Client: The target is a bacterial addiction module antidote protein of the HigA family: MIPEFAGTAESVSRDEGLYRPHPGDVFKRRCLSKSRLKQPEIAALMGISPKHLSRFINGHVSVQIELARKLESVTNISAAAWLNYQNAYDLYKTSSSKPAKQLIYG

The starting nanobody is: QVQLVESGGGLVQPGGSLRLSCAASRSLSEFAYVGWYRQAPGKERESVASHINGETILYADSVKGRFTISRDNAKNTVYLQMNSLKPEDTAVYYCTTVSRGSLIESWGQGTQVTVSS

Predicted starting complex, target first:
Amino acid sequence: MIPEFAGTAESVSRDEGLYRPHPGDVFKRRCLSKSRLKQPEIAALMGISPKHLSRFINGHVSVQIELARKLESVTNISAAAWLNYQNAYDLYKTSSSKPAKQLIYG
Amino acid sequence: QVQLVESGGGLVQPGGSLRLSCAASRSLSEFAYVGWYRQAPGKERESVASHINGETILYADSVKGRFTISRDNAKNTVYLQMNSLKPEDTAVYYCTTVSRGSLIESWGQGTQVTVSS
């Protein structure tokens, strides 16, 4: 047992149950809403198809490293932050089915 | 600081043609985006044609088949050939760019295009 971590696994689990939007929703609300460019222009700047961008915005495409770098290239939000949005969403979506805790140490 | 100077606007009858030019003070290779916007009186500024990353060309649906964006890299100049002009094309046309990396936007002062019988 490692007793002295702030933000224990249990504490992190409670935060994981709170609603977290898909990163595409974050992009739509915080980035796209401020842009004068239309989705096809943004997709071209990112080097992806308009369909791929649309699917991301609508929650059908997850952020991986390559997409995170492309999002960073067209926003003031880092690739790491985009990956964190995705991780938060994924943990939220699986919070009701997470495995029972079974420590492999102490 | 990028300077963009548009020229080639004017008065033309419906069905006519105009060619707009936009001379940039820097190499076009420095831009991730070069393109044309227009703004009619009382309306929002809208994208007309764009050339993105030297590869992708996009047009507004209302101008497809009538307008052609092109460029001359040696002259640092972007063009908009406008054919089959209609009264609804009447607007101030702006050359605009977005710099690679920094994503800084630059705009010309605009050139008036008037299509009227």

Consultant: Every structure and outcome here comes from computed predictions, not from measurement.

Client: Numbering sequentially along each chain, the first round makes Thr56Tyr in the binder's CDR2 loop. Is it predicted to strengthen or weaken binding?

Consultant: It is predicted to weaken it. Neither design settles reliably on the target, so contacts cannot explain why. The starting design remains the parent, the best so far, on which the next mutations are made.

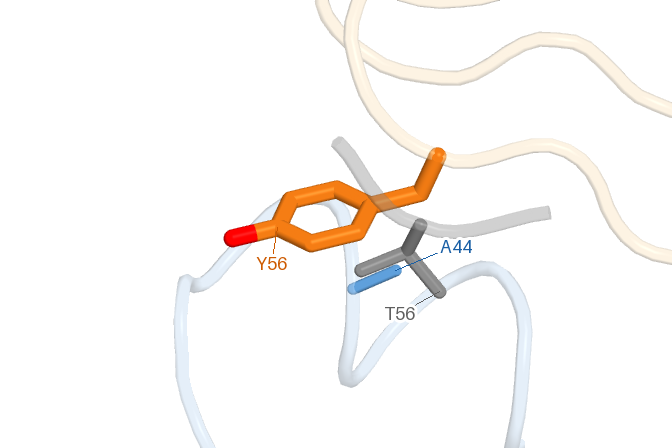
Thr56Tyr near target Ala44, with the old side chain gray, the new one orange and the target blue. Dashes in these pictures mark polar contacts in a single prediction; the text follows the consensus of the predictions, so the two can differ.

Client: What does Glu55Val/Thr56Val/Glu105Met do to affinity?

Consultant: It raises predicted affinity greatly, and this variant becomes the parent. The binder now has a well-defined placement. Its Val56 in CDR2 rests against target Ala44, and its Met105 in CDR3 lies along target Arg36 and Leu37, while its Val55 finds no consistent partner. Trading charged and polar groups for nonpolar ones plausibly suits these patches, but no single mutation can take the credit.

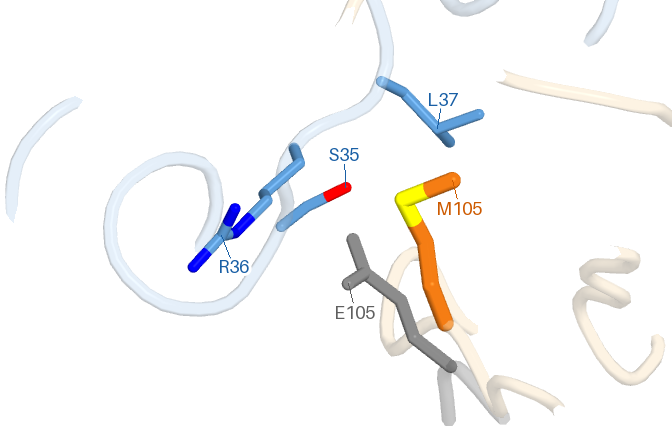
Glu105Met with target Ser35, Arg36 and Leu37, the two designs superimposed.

Client: Identify the impact of Met105Leu on binding strength.

Consultant: Predicted binding strength drops sharply. Methionine covers target Arg36 and Leu37, whereas with leucine the binder's placement becomes uncertain. Both are hydrophobic, so the site may need methionine's longer, unbranched chain. The parent keeps Met105.

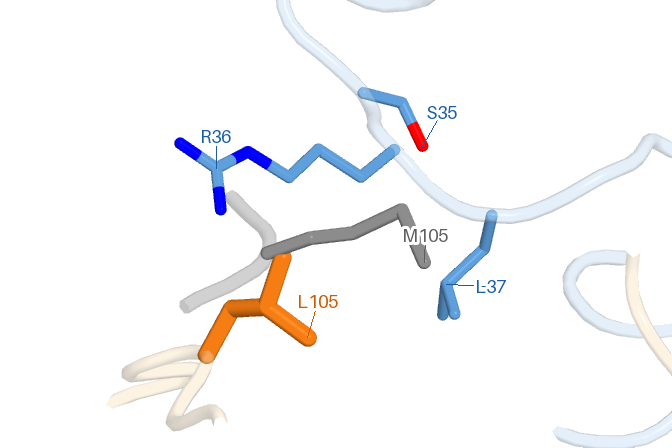
Met105Leu beside target Ser35, Arg36 and Leu37.

Client: Should I expect Gly101Ser/Ser102Tyr/Met105Ile, all in CDR3, to leave binding intact or change it?

Consultant: Expect a large change for the worse. In the parent, Gly101 skims the target loop from Ser73 to Asn76, and Ser102 grazes target Val74. The variant has no dependable docking arrangement. Added bulk beside that loop could be responsible, as could another branched replacement for binder Met105.

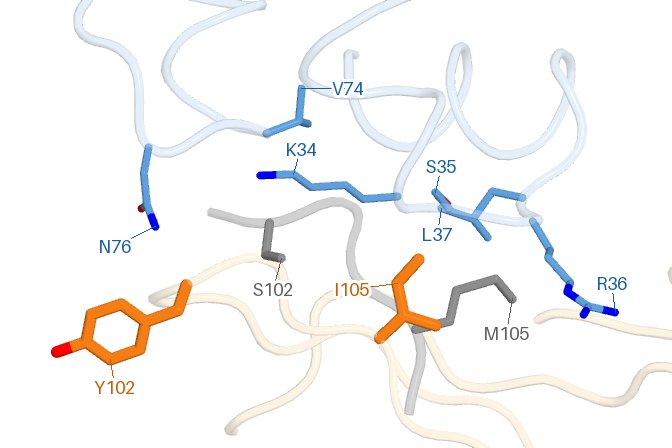
Met105Ile and Ser102Tyr overlaid on the parent's pose, with target Lys34 to Leu37, Val74 and Asn76.

Client: Is Val98Arg/Gly101Ala/Leu103Val predicted to strengthen or weaken binding?

Consultant: To weaken it greatly, with no clear binding mode predicted. In the parent's CDR3, Val98 meets target Leu37, while Leu103 nestles among target Phe27, Ile42 and Val74 and hydrogen-bonds through its backbone to target Ser35 and the Val74 backbone. Arginine brings charge to a nonpolar contact and valine has less reach than leucine, but this round cannot separate the three mutations.

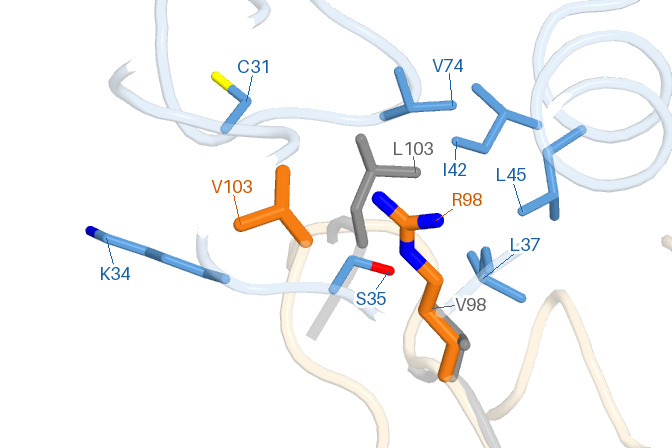
Leu103Val and Val98Arg overlaid on the parent's pose, with target residues including Leu37, Ile42 and Val74.

Client: What does Ala32Pro, in CDR1, do to affinity?

Consultant: It raises predicted affinity and is carried into the new parent. Alanine only brushes target Leu45, whereas the proline ring sits firmly against it. Elsewhere, binder Tyr33 gains contact with that leucine, binder Ser50 gains a hydrogen bond to target Glu41, and binder Leu103 reaches target Cys31. Proline may both add nonpolar surface and steady the loop.

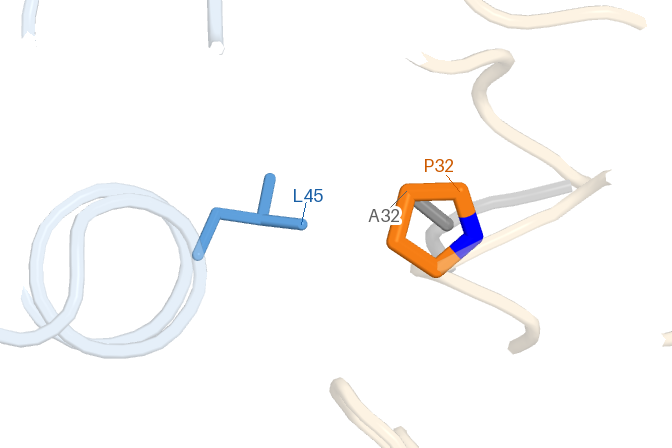
Ala32Pro next to target Leu45.

Client: How does the neighboring Tyr33Trp affect binding strength?

Consultant: Computed binding strength decreases steeply. Like tyrosine, tryptophan contacts target Leu37, Glu41 and Leu45 and hydrogen-bonds to the glutamate. However, binder Ser47 loses its hydrogen bond to target Glu41, and binder Val56 leaves target Ala44. The larger ring may shift the binder, at a cost that outweighs separating the positive charges of binder Arg45 and target Arg36.

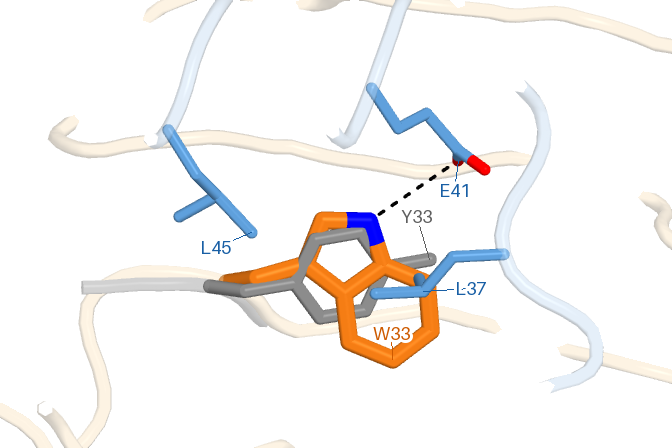
Tyr33Trp among target Leu37, Glu41 and Leu45.

Client: Would Tyr33Leu/Leu58Ile/Gly101Pro leave binding intact or change it?

Consultant: It changes predicted binding much for the worse. Binder Leu33 lacks tyrosine's contact with target Leu37, while Ile58 in CDR2 keeps leucine's partners, target Pro40 and Glu41. The backbone hydrogen bond at binder position 101 moves from target Ser73 to Thr75.

Binder Arg100 gains hydrogen bonds to the target backbone, but Asn53 and Val56 in CDR2 both release target Ala44, and binder Leu103 trades target Phe27 for Leu37. The interface seems to rearrange, with no one mutation identifiable as the cause.

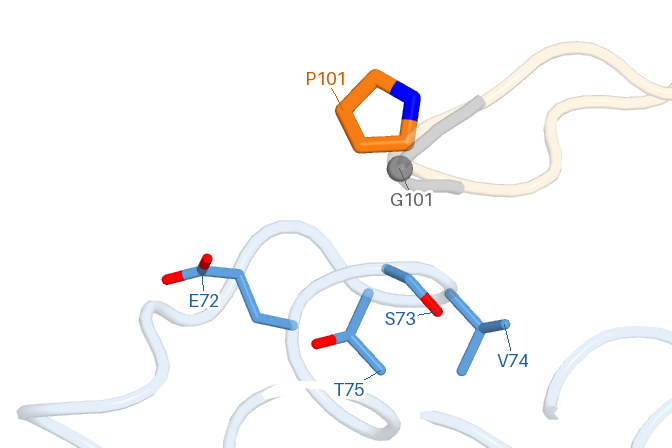
Gly101Pro alongside target Glu72, Ser73, Val74 and Thr75.

Client: Is Tyr33Asn/Ser50Thr/Ser102Pro predicted to bind more strongly or more weakly?

Consultant: Far more weakly, by prediction, and it has no reliable placement. In the parent, Tyr33 and Ser50 both hydrogen-bond to target Glu41, and the tyrosine ring also covers target Leu37 and Leu45. Losing that ring is a plausible cause, though threonine's extra methyl group or proline's constraint on CDR3 could contribute.

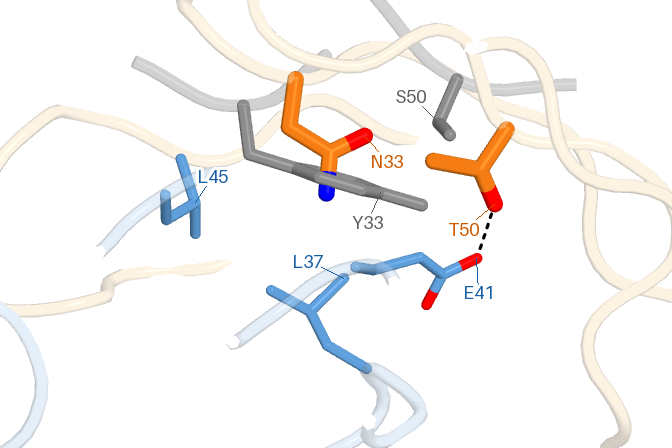
Tyr33Asn and Ser50Thr with target Leu37, Glu41 and Leu45.

Client: What does Leu58Thr do to affinity?

Consultant: It leaves predicted affinity about the same, and the parent stays. Leucine lies against target Pro40 and Glu41, while the smaller threonine only grazes the glutamate. Binder Tyr33 also loses its hold on target Glu41, but binder Arg45 moves away from target Arg36. Reduced repulsion might offset the losses, though the contacts don't settle that.

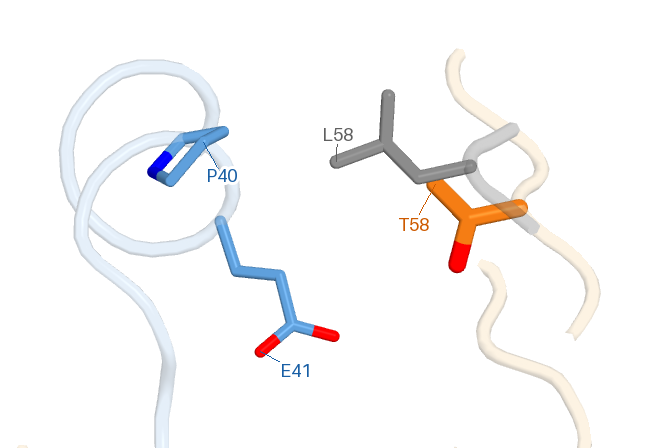
Leu58Thr near target Pro40 and Glu41.

Client: Identify the impact of Val98Ile on binding strength.

Consultant: Modelled binding strength decreases. Valine in this parent touches target Leu37 only lightly, and isoleucine makes fuller contact. Yet binder Tyr33 loses its packing against target Glu41 and Leu45, and binder Tyr37 loses a hydrogen bond to the backbone of target Arg36. The extra carbon may improve one contact by displacing its neighbors.

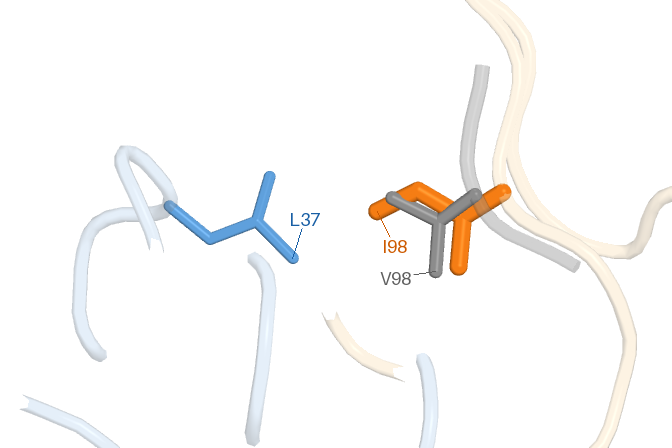
Val98Ile beside target Leu37.

Client: Should I expect Pro32Glu/Gly101Ile/Ser102Val to alter binding?

Consultant: Yes, expect it to be much weaker, with no settled position on the target. The parent's Pro32 rests on target Leu45, its Gly101 shares a backbone hydrogen bond with target Ser73, and its Ser102 brushes the same stretch. A charge beside the leucine and branched side chains along that stretch could each be unfavorable.

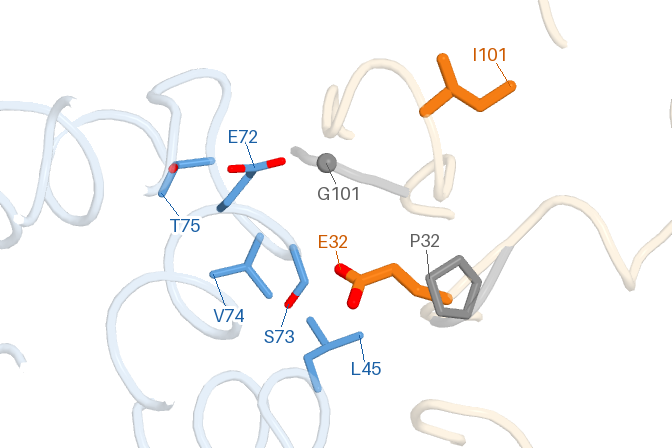
Gly101Ile and Pro32Glu overlaid on the parent's pose, with target Leu45 and Glu72 to Thr75.

Client: Is Asn53Ser/Gly101Lys/Ser102Asn predicted to strengthen or weaken binding?

Consultant: It is predicted to weaken it severely. Binder Asn53 hydrogen-bonds to the backbone of target Ala44, but the shorter serine makes no lasting contact. Binder Lys101 pairs with the backbone of target Asn76 instead of Ser73, suggesting that CDR3 slides, and position 102 still makes only glancing contact. Binder Tyr33 and Ser47 also lose their hydrogen bonds to target Glu41. Each mutation's share is unknown.

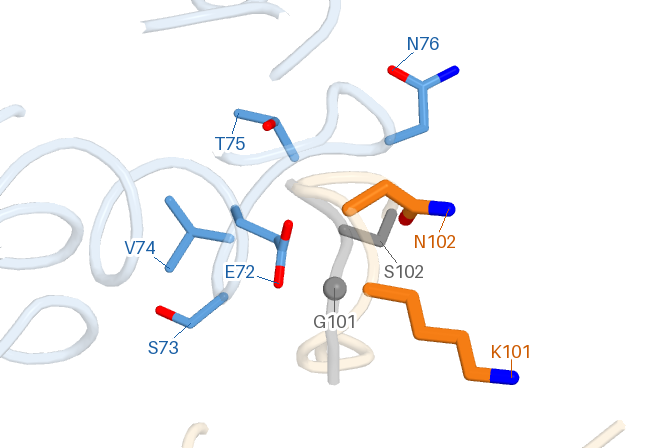
Gly101Lys and Ser102Asn along target Glu72 to Asn76.

Client: What does Ser50Ala, in CDR2, do to affinity?

Consultant: It reduces predicted affinity greatly. Serine's hydroxyl hydrogen-bonds to target Glu41, whereas alanine has no hydroxyl and hardly reaches that residue. This points to the bond itself being valuable, probably because a carboxylate at an interface needs polar partners to replace water.

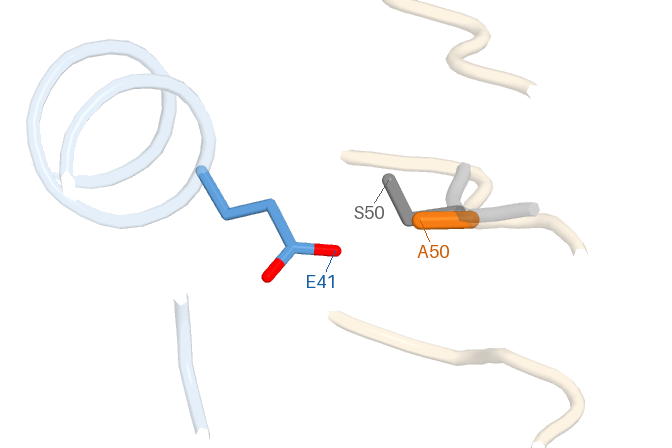
Ser50Ala next to target Glu41.

Client: What is the impact of Gly101Thr alone on binding strength?

Consultant: Predicted binding strength falls sharply. Glycine pairs with the backbone of target Ser73, while the threonine variant cannot be placed with confidence. Glycine's small size or backbone freedom may permit that close approach. This fits every earlier replacement at the position, although only this round isolates it.

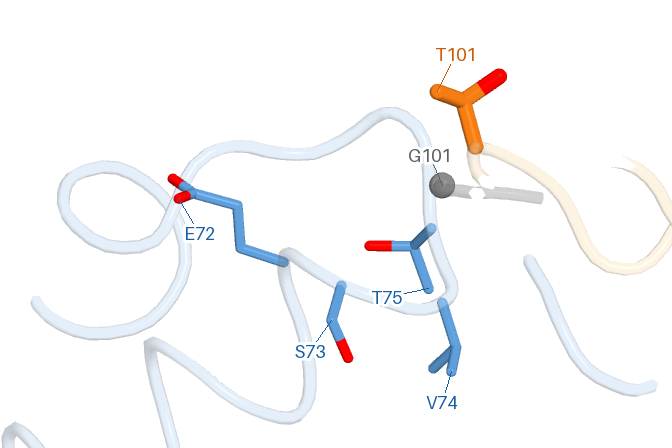
Gly101Thr with target Glu72, Ser73, Val74 and Thr75.

Client: Should I expect Leu103Phe to preserve binding or change it?

Consultant: Expect it to change much for the worse. Phenylalanine still meets target Phe27, Cys31 and Val74, and also presses against Ser35 and Thr75. However, it loses target Ile42 and the backbone hydrogen bonds to target Ser35 and Val74, and binder Ile104 comes off target Lys34. The ring probably cannot fit while the CDR3 backbone stays in place.

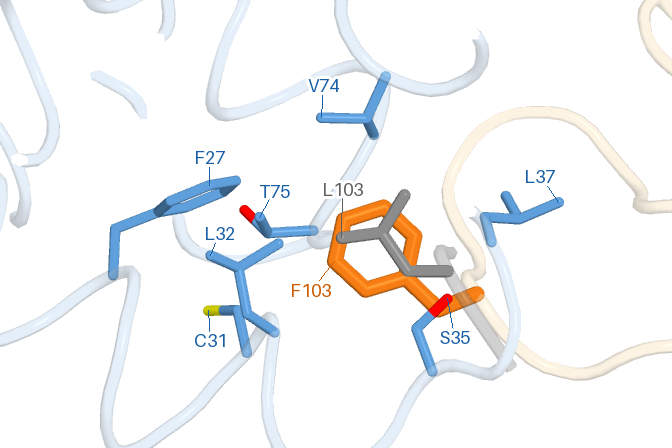
Leu103Phe among target residues including Phe27, Cys31, Ser35, Val74 and Thr75.

Client: Is Val56Ile predicted to strengthen or weaken binding?

Consultant: Neither; predicted binding stays about the same. Both side chains rest against target Ala44, so the additional carbon appears to offer little. The parent keeps valine.

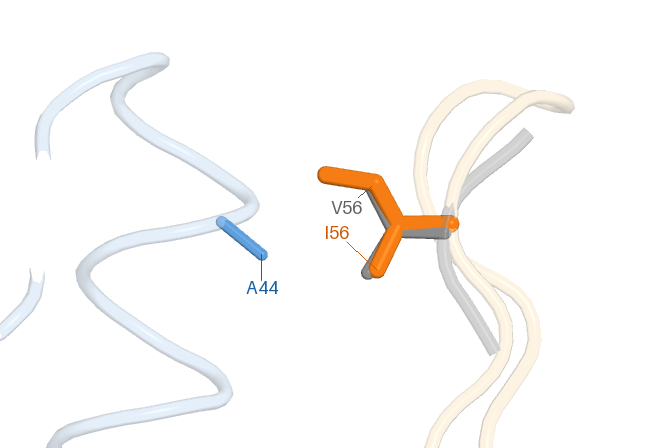
Val56Ile beside target Ala44.

Client: What does Tyr33Phe do to affinity?

Consultant: It raises predicted affinity, and the variant becomes the parent. Phenylalanine gives up the hydrogen bond to target Glu41 but keeps the ring's contacts with target Leu37, Glu41 and Leu45. Binder Tyr37 now lies against target Glu41, and binder Leu103 against target Leu37. Removing the hydroxyl may allow a closer fit while other binder residues satisfy the glutamate.

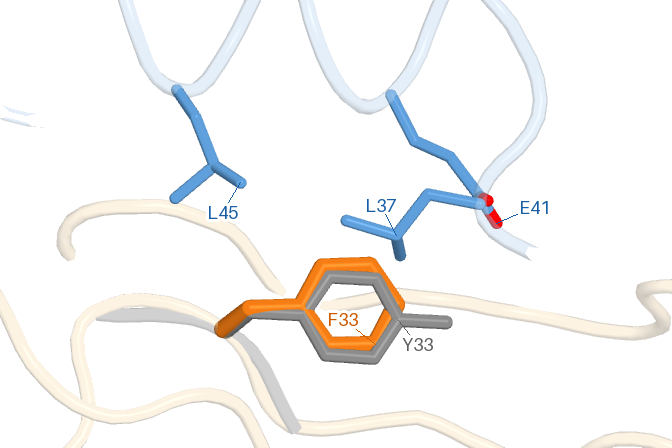
Tyr33Phe among target Leu37, Glu41 and Leu45.

Client: Which design is best overall?

Consultant: The one carrying Ala32Pro/Tyr33Phe/Glu55Val/Thr56Val/Glu105Met. It has a confidently modelled interface and is predicted to bind far better than the start.

Its sequence is: QVQLVESGGGLVQPGGSLRLSCAASRSLSEFPFVGWYRQAPGKERESVASHINGVVILYADSVKGRFTISRDNAKNTVYLQMNSLKPEDTAVYYCTTVSRGSLIMSWGQGTQVTVSS

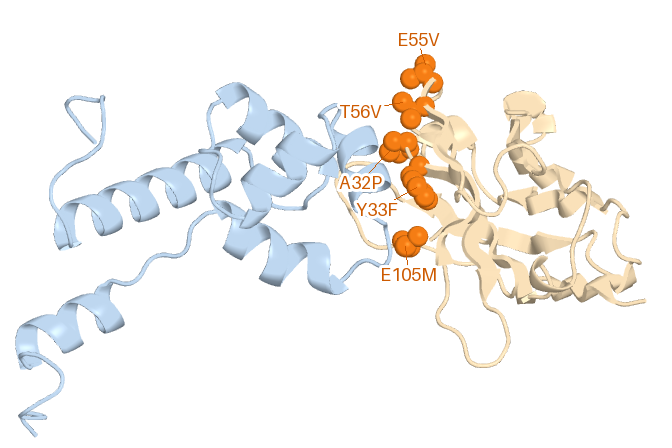
The whole final complex, with the target pale blue, the binder pale orange and side chains that differ from the start as orange spheres.

Client: What does this target want from a binder?

Consultant: The predictions favor closely fitted nonpolar side chains. In CDR3, that means Leu103 in the pocket of target Phe27, Cys31, Leu37, Ile42 and Val74, with its backbone hydrogen bonds intact. It also means flexible Met105 across target Arg36 and Leu37, compact Val98 beside that leucine, and Gly101 against the backbone of target Ser73. In CDR1, Pro32 and Phe33 cover target Leu45.

They also favor hydroxyl partners for target Glu41, supplied by binder Ser50 and the framework's Tyr37 and Ser47, although binder position 33 does better without one. Binder Asn53 adds hydrogen bonds to the target backbone at Ala44 and Leu45. There is some latitude in CDR2, where position 56 accepts valine or isoleucine and position 58 leucine or threonine.

The predictions argue against replacing binder Gly101, removing the Ser50 hydroxyl, branching at 105, or adding bulk at 33, 98 or 103. Even a mutation that keeps or improves its own contacts can cost others across the interface.